Student: The target is small ribosomal subunit protein uS19c: MARSLWKGPFIAHGIIKKTIFENYTQKNLVIKSYSRRSVILPQWVGFLFEVYNGRKFVSFVITEHMVHHKLGEFASTRKSALYVKT

The starting antibody Fv is: VH: EVQLVESGGALVQPGRSLRLSCAASGFDFSLYEMHWVRQAPGKGLEWVSGIDGLDGSTGYADSVKGRFTISRDNAKNSLYLQVNSLRAEDTALYYCVKNQYVLILPDLEIVVDSYWGQGTLVTVSS VL: DIVMTQFPLSLPVTPGEPASISCRSSQSLQILEGLDSLDWYLQKPGQSPQLLIYLASNRYSGVPDRFSGSGSGTDFTLKISRVEAEDVGVYYCMQNIPPITFGQGTRLEIK

Computed backbone of the complex, before any changes:
Amino acid sequence: MARSLWKGPFIAHGIIKKTIFENYTQKNLVIKSYSRRSVILPQWVGFLFEVYNGRKFVSFVITEHMVHHKLGEFASTRKSALYVKT
Amino acid sequence: EVQLVESGGALVQPGRSLRLSCAASGFDFSLYEMHWVRQAPGKGLEWVSGIDGLDGSTGYADSVKGRFTISRDNAKNSLYLQVNSLRAEDTALYYCVKNQYVLILPDLEIVVDSYWGQGTLVTVSS
Amino acid sequence: DIVMTQFPLSLPVTPGEPASISCRSSQSLQILEGLDSLDWYLQKPGQSPQLLIYLASNRYSGVPDRFSGSGSGTDFTLKISRVEAEDVGVYYCMQNIPPITFGQGTRLEIK
């Protein structure tokens, strides 16, 4: 099925996501997540994410400083000190 | 809910200029790639121009390069198309389009968000 | 630019009968293994284009299951298993590898 590559643990998803992110070069790909607890991978840097915060989706671009943090840290309904300002 | 509302189309003489506008709402406009697509009366769809949200990169169809300029005003949630040196073949309904593939985590399902306005009509006639 | 060629350009169909529309691209539309950047739109009379099928074979939300898409690489097909009166309009294939290009359109008419 072209829409679903594989469902499994985060480690397997990370490998699959690496392949997608390395090979997909179009700027029109958006990453949507309902999981605030997902750990941000290095391969995600530069991609636009839509992350659900319990009320709505919050959009942001993944930066290098966000890697290893959780998506939910950047999807708050209030302003957050974790927003990177460089 | 995503809404795209175009305006600025008019009846004009060849060689004149217009600025087309698209008011966007229901999403964080500044981050998303946007496009103009046109359709001449009784004809098919033709992509005209696109602008990236991330770095502001622009692209144009060969038929409009040098005459049309796409831009955006993120403070006003508005997309623009400056159409200069208009010709009869530019007569068309101009659509504002938001179109992107969406990868849904963790299932890795890919879907698409595709939104088109109602269009604004440009008529170029002597 | 990737040239998209549709056939037929005019498709009269008796209600209840199947319909098939072909789209060929001048180069491969594959963006990843198993993923081809080919979308199908329907433009009903007087309306904006509406998405039917994306990435060659995936039905958009709310699209009846009588619509199906198939193909890969350079050859793609949209099928309607049983045409209904509401299916009248012009069908476009679109490729989304910059710059975006469209097929010429296939006008589906009820006969």

Tutor: All structures and outcomes here come from comparing predicted complexes, not from measurements.

Student: With sequential numbering, H: and L: for the heavy and light chains, and target residues unprefixed, the first trial is H:E109K. What happens?

Tutor: The calculation is indifferent, so the starting design remains the current lead. Neither side chain at this CDR-H3 position makes a lasting target contact.

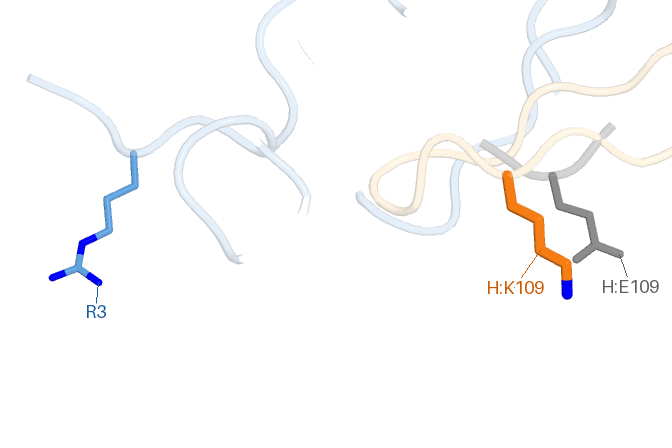
H:E109K near target R3, with the old side chain gray, the new one orange and the target blue. Each close-up shows one of several predicted models, with close polar atoms joined by dashes; the text goes by what most predictions agree on, which may be fewer bonds.

Student: What about H:D107S/H:I110L in the same loop?

Tutor: The pair is favored and becomes the current lead. Position H:107 stays unengaged, while H:L110 just grazes L29. These contacts hardly explain the gain, and neither mutation can be credited alone.

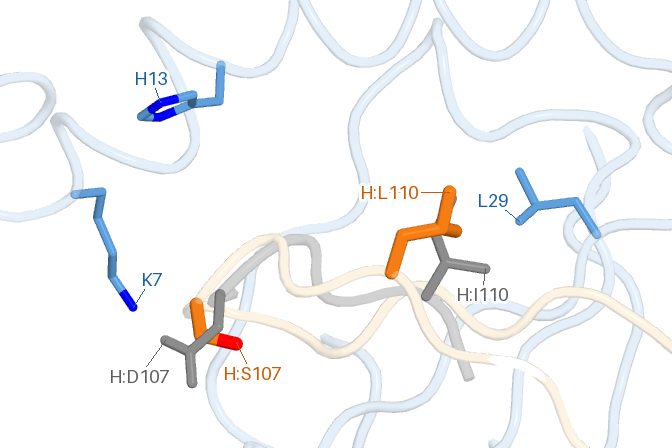
H:D107S/H:I110L with target K7, H13 and L29.

Student: And H:Y101I, also in CDR-H3?

Tutor: It comes out about level and is not kept. Isoleucine loses the packing against Y24 but retains L29 and the backbone hydrogen bonds with N28 and V30, suggesting that the ring is dispensable.

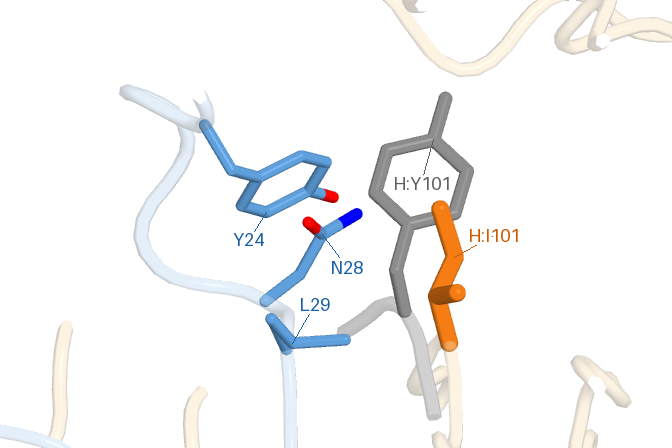
H:Y101I with target Y24, N28 and L29.

Student: How does H:S57Y/H:I104P fare?

Tutor: The calculation disfavors it. In CDR-H2, H:57 loses its hydrogen bond to K27, although H:D52 gains a salt bridge there. In CDR-H3, proline still brushes K32 but no longer Y34. It might strain the neighboring backbone pairing, but either mutation could be responsible.

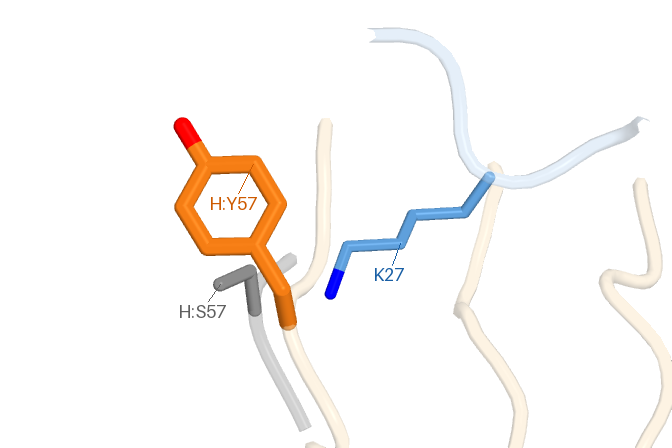
H:S57Y with target K27.

Student: What does H:L105R do?

Tutor: It is disfavored. This CDR-H3 leucine rests against I31, S33 and W44. Arginine keeps those contacts and adds hydrogen bonds to H13 and the Y34 backbone, but placing a charge against a largely nonpolar patch probably costs more than they return.

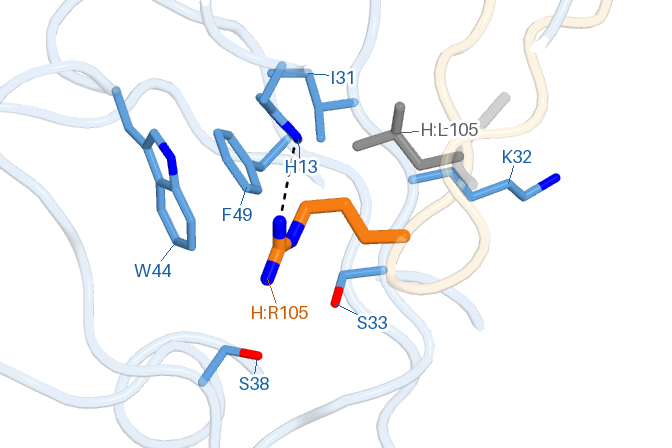
H:L105R with target H13, I31, S33 and W44.

Student: And H:L105D?

Tutor: That is disfavored too. Aspartate keeps the backbone pairing with K32 and hydrogen-bonds to S33, but gives up I31 and W44. A polar bond seems a poor substitute for that hydrophobic packing.

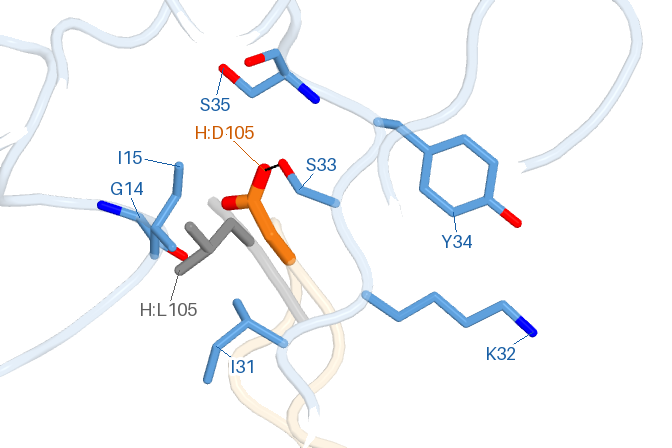
H:L105D with target I31, K32 and S33.

Student: What comes of H:E33R/H:Q100D?

Tutor: There is no clear preference, so the current lead stands. The CDR-H1 arginine lies against K27, which glutamate only skimmed, and H:100 still meets V30. The binder shifts, gaining contacts with V61 and Y34 while losing the H:S57 bond to K27.

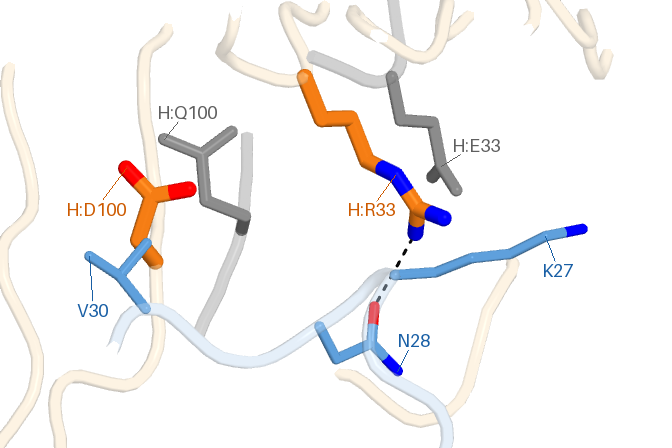
H:E33R/H:Q100D with target K27, N28 and V30.

Student: How about H:V102Y in CDR-H3?

Tutor: It is disfavored by the calculation. Valine contacts K32, and tyrosine additionally reaches V30 and hydrogen-bonds to E50. However, neighboring H:Y101 loses its backbone pairing with N28, so the larger ring may disturb the loop's fit along the target strand.

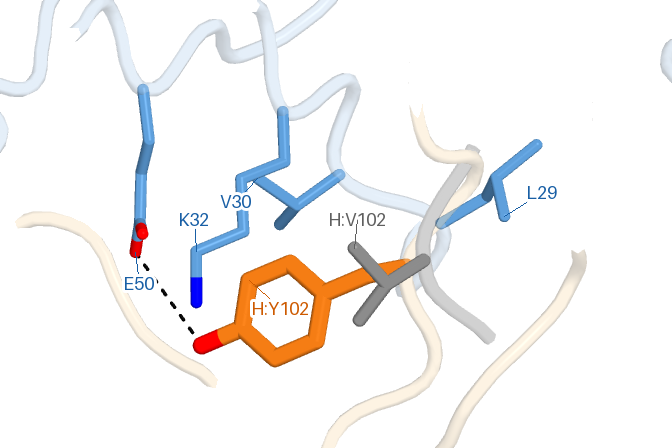
H:V102Y with target V30, K32 and E50.

Student: And H:L54R in CDR-H2?

Tutor: The calculation favors it, making this the current lead. Leucine only brushes G46 and V61, whereas arginine lies against V61 and hydrogen-bonds to the G46 backbone. Its long stem and hydrogen-donating tip appear to suit a nonpolar side chain beside an available carbonyl.

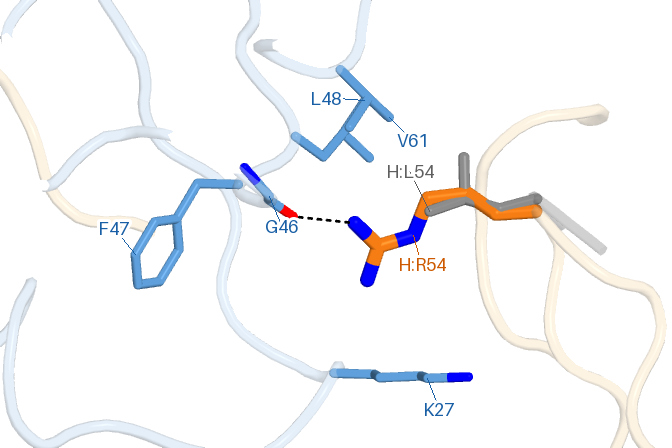
H:L54R with target G46 and V61, the old binder overlaid on the new pose.

Student: What happens with H:S57F?

Tutor: This one is disfavored. Like serine, phenylalanine scarcely reaches K27. Elsewhere, polar contacts form with K27 and Y24, but H:L103 loses I20 and I31, and L:L32 loses N23, so the cost may be indirect.

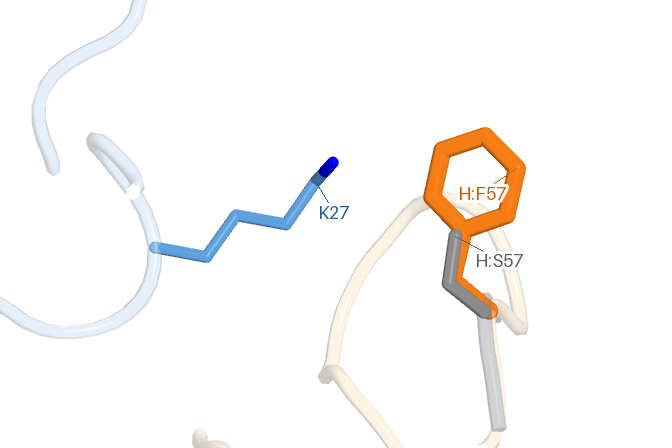
H:S57F with target K27, the old binder overlaid on the new pose.

Student: And H:L105T?

Tutor: The calculation disfavors it. Threonine hydrogen-bonds to S33 and the K32 backbone but loses I31 and W44, and the binder moves, shedding contacts with I20. All three replacements point to a preference for a sizeable nonpolar side chain here.

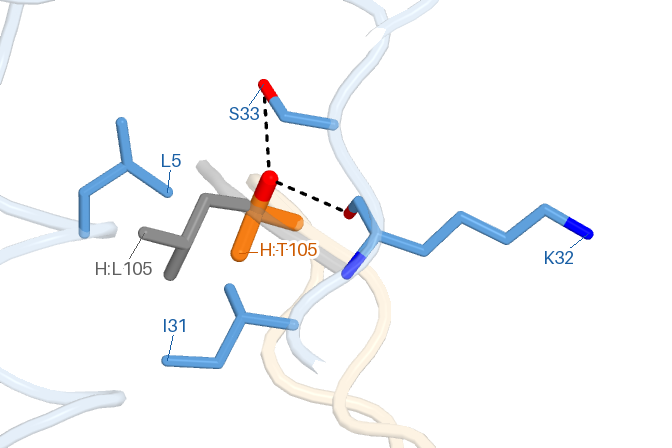
H:L105T with target I31, K32 and S33, the old binder overlaid on the new pose.

Student: How does H:L103Q in CDR-H3 compare?

Tutor: It is disfavored. The backbone bonds with V30 and K32 survive, but packing against I20, F21 and I31 disappears and the pose changes. Backbone pairing apparently needs the support of a hydrophobic side chain.

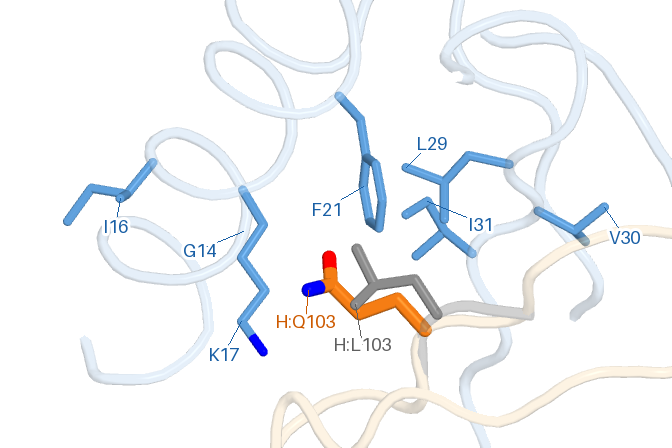
H:L103Q with target F21, V30 and I31.

Student: What about L:Y54V in the framework?

Tutor: The result is essentially unchanged, and the mutation is not carried forward. Valine meets I11, where tyrosine had no stable contact. The binder repositions and adds polar contacts with S59 and K27, without a net benefit.

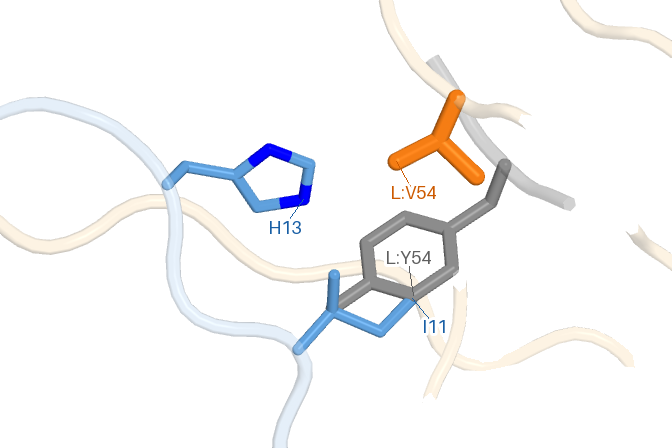
L:Y54V with target I11 and H13.

Student: And H:S57A?

Tutor: It is neither favored nor disfavored, so serine stays. Only a glancing contact with K27 is lost. The hydroxyl seems unnecessary, and since both trials with an aromatic here were disfavored, small size may matter more.

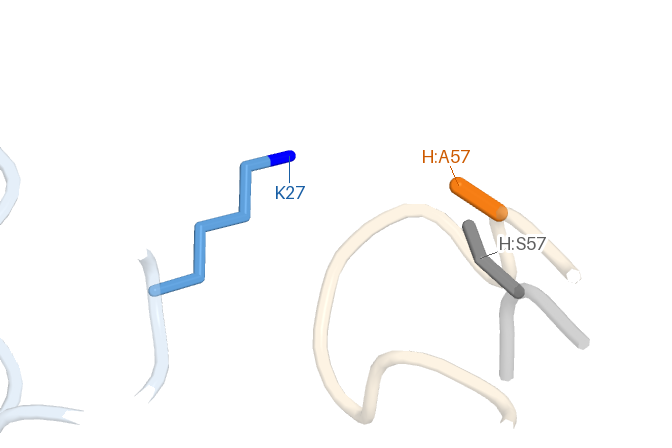
H:S57A with target K27.

Student: What does H:R54Y give?

Tutor: A design the calculation disfavors. Tyrosine keeps V61 but loses the bond to the G46 backbone, and L:L32 leaves I20 as the binder shifts. Arginine thus beats both leucine and tyrosine, plausibly through that hydrogen bond.

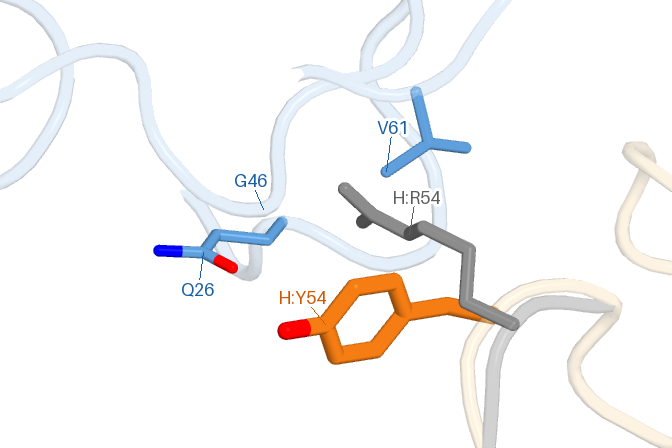
H:R54Y with target G46 and V61, the old binder overlaid on the new pose.

Student: How about H:P106E in CDR-H3?

Tutor: It is favored and joins the current lead. Proline has no persistent contact, whereas glutamate lies along S33, Y34 and S35, hydrogen-bonding to S33 and the backbone of the other two. A carboxylate is well suited to such hydroxyl and amide donors. H:D52 also gains a salt bridge with K27.

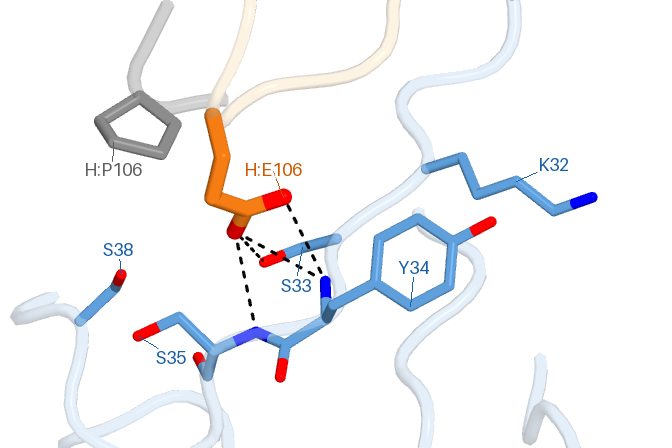
H:P106E with target S33, Y34 and S35.

Student: And H:E106Y/L:N96Q?

Tutor: Together they are disfavored. Tyrosine loses the whole glutamate network, and in CDR-L3 a backbone hydrogen bond to N28 fades to a light touch. The binder shifts and the H:D52 salt bridge breaks. Losing glutamate probably matters, though this trial cannot apportion the loss.

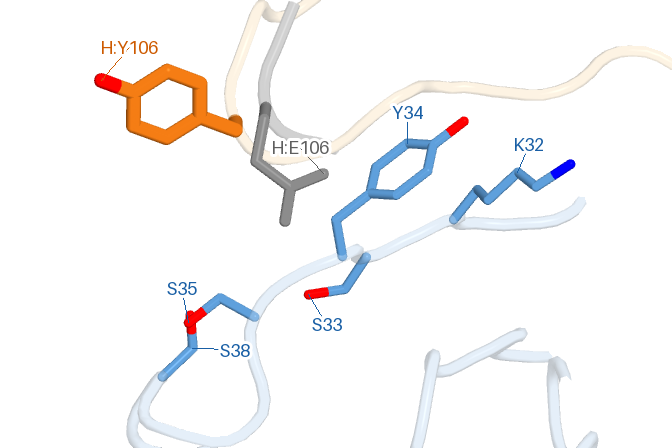
H:E106Y with target S33, Y34 and S35.

Student: What about H:D55A/H:V102F?

Tutor: The calculation disfavors the pair. Alanine removes a CDR-H2 salt bridge with K27. Phenylalanine reaches beyond K32 to V30 and E50, but the pose moves and H:Y101 loses its backbone pairing with N28, as with H:V102Y. Either mutation could contribute.

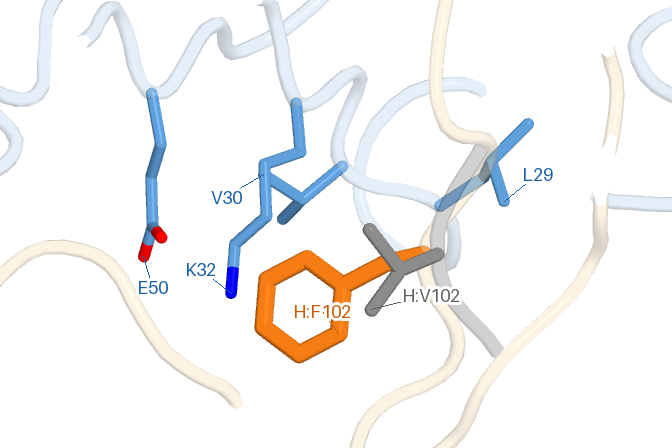
H:V102F with target V30, K32 and E50.

Student: Which design is best overall?

Tutor: The one carrying H:L54R/H:P106E/H:D107S/H:I110L. It is favored over the start by a wide margin, and its interface is predicted with confidence: VH: EVQLVESGGALVQPGRSLRLSCAASGFDFSLYEMHWVRQAPGKGLEWVSGIDGRDGSTGYADSVKGRFTISRDNAKNSLYLQVNSLRAEDTALYYCVKNQYVLILESLELVVDSYWGQGTLVTVSS VL: DIVMTQFPLSLPVTPGEPASISCRSSQSLQILEGLDSLDWYLQKPGQSPQLLIYLASNRYSGVPDRFSGSGSGTDFTLKISRVEAEDVGVYYCMQNIPPITFGQGTRLEIK

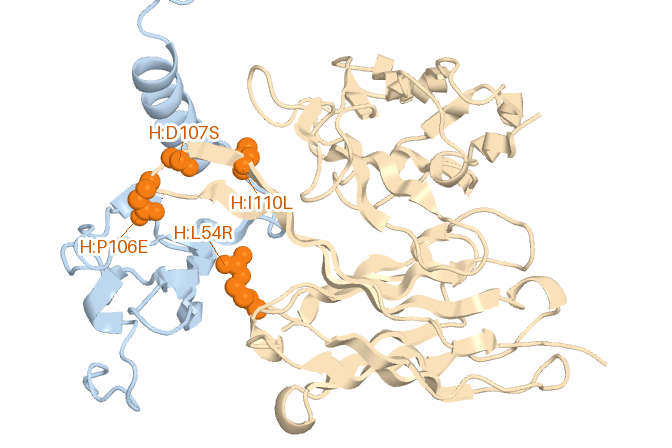
The final complex, with the target pale blue, the binder pale orange and the mutated side chains as orange spheres.

Student: So what does this target want from a binder?

Tutor: The predictions favor a CDR-H3 whose backbone pairs with N28, V30 and K32 through H:101, H:103 and H:105, with leucines at the latter two covering I20, F21, I31 and W44. Around that core, they favor arginine at H:54 for the G46 backbone and glutamate at H:106 for S33 through S35. H:D52 and H:D55 pair with K27, and H:L31 and H:Y32 cover L48, though no trial isolates their value.

They also favor keeping H:102 compact and H:57 small. The things to avoid are aromatic bulk at those two positions and polar or charged replacements for the core leucines, even when these add hydrogen bonds.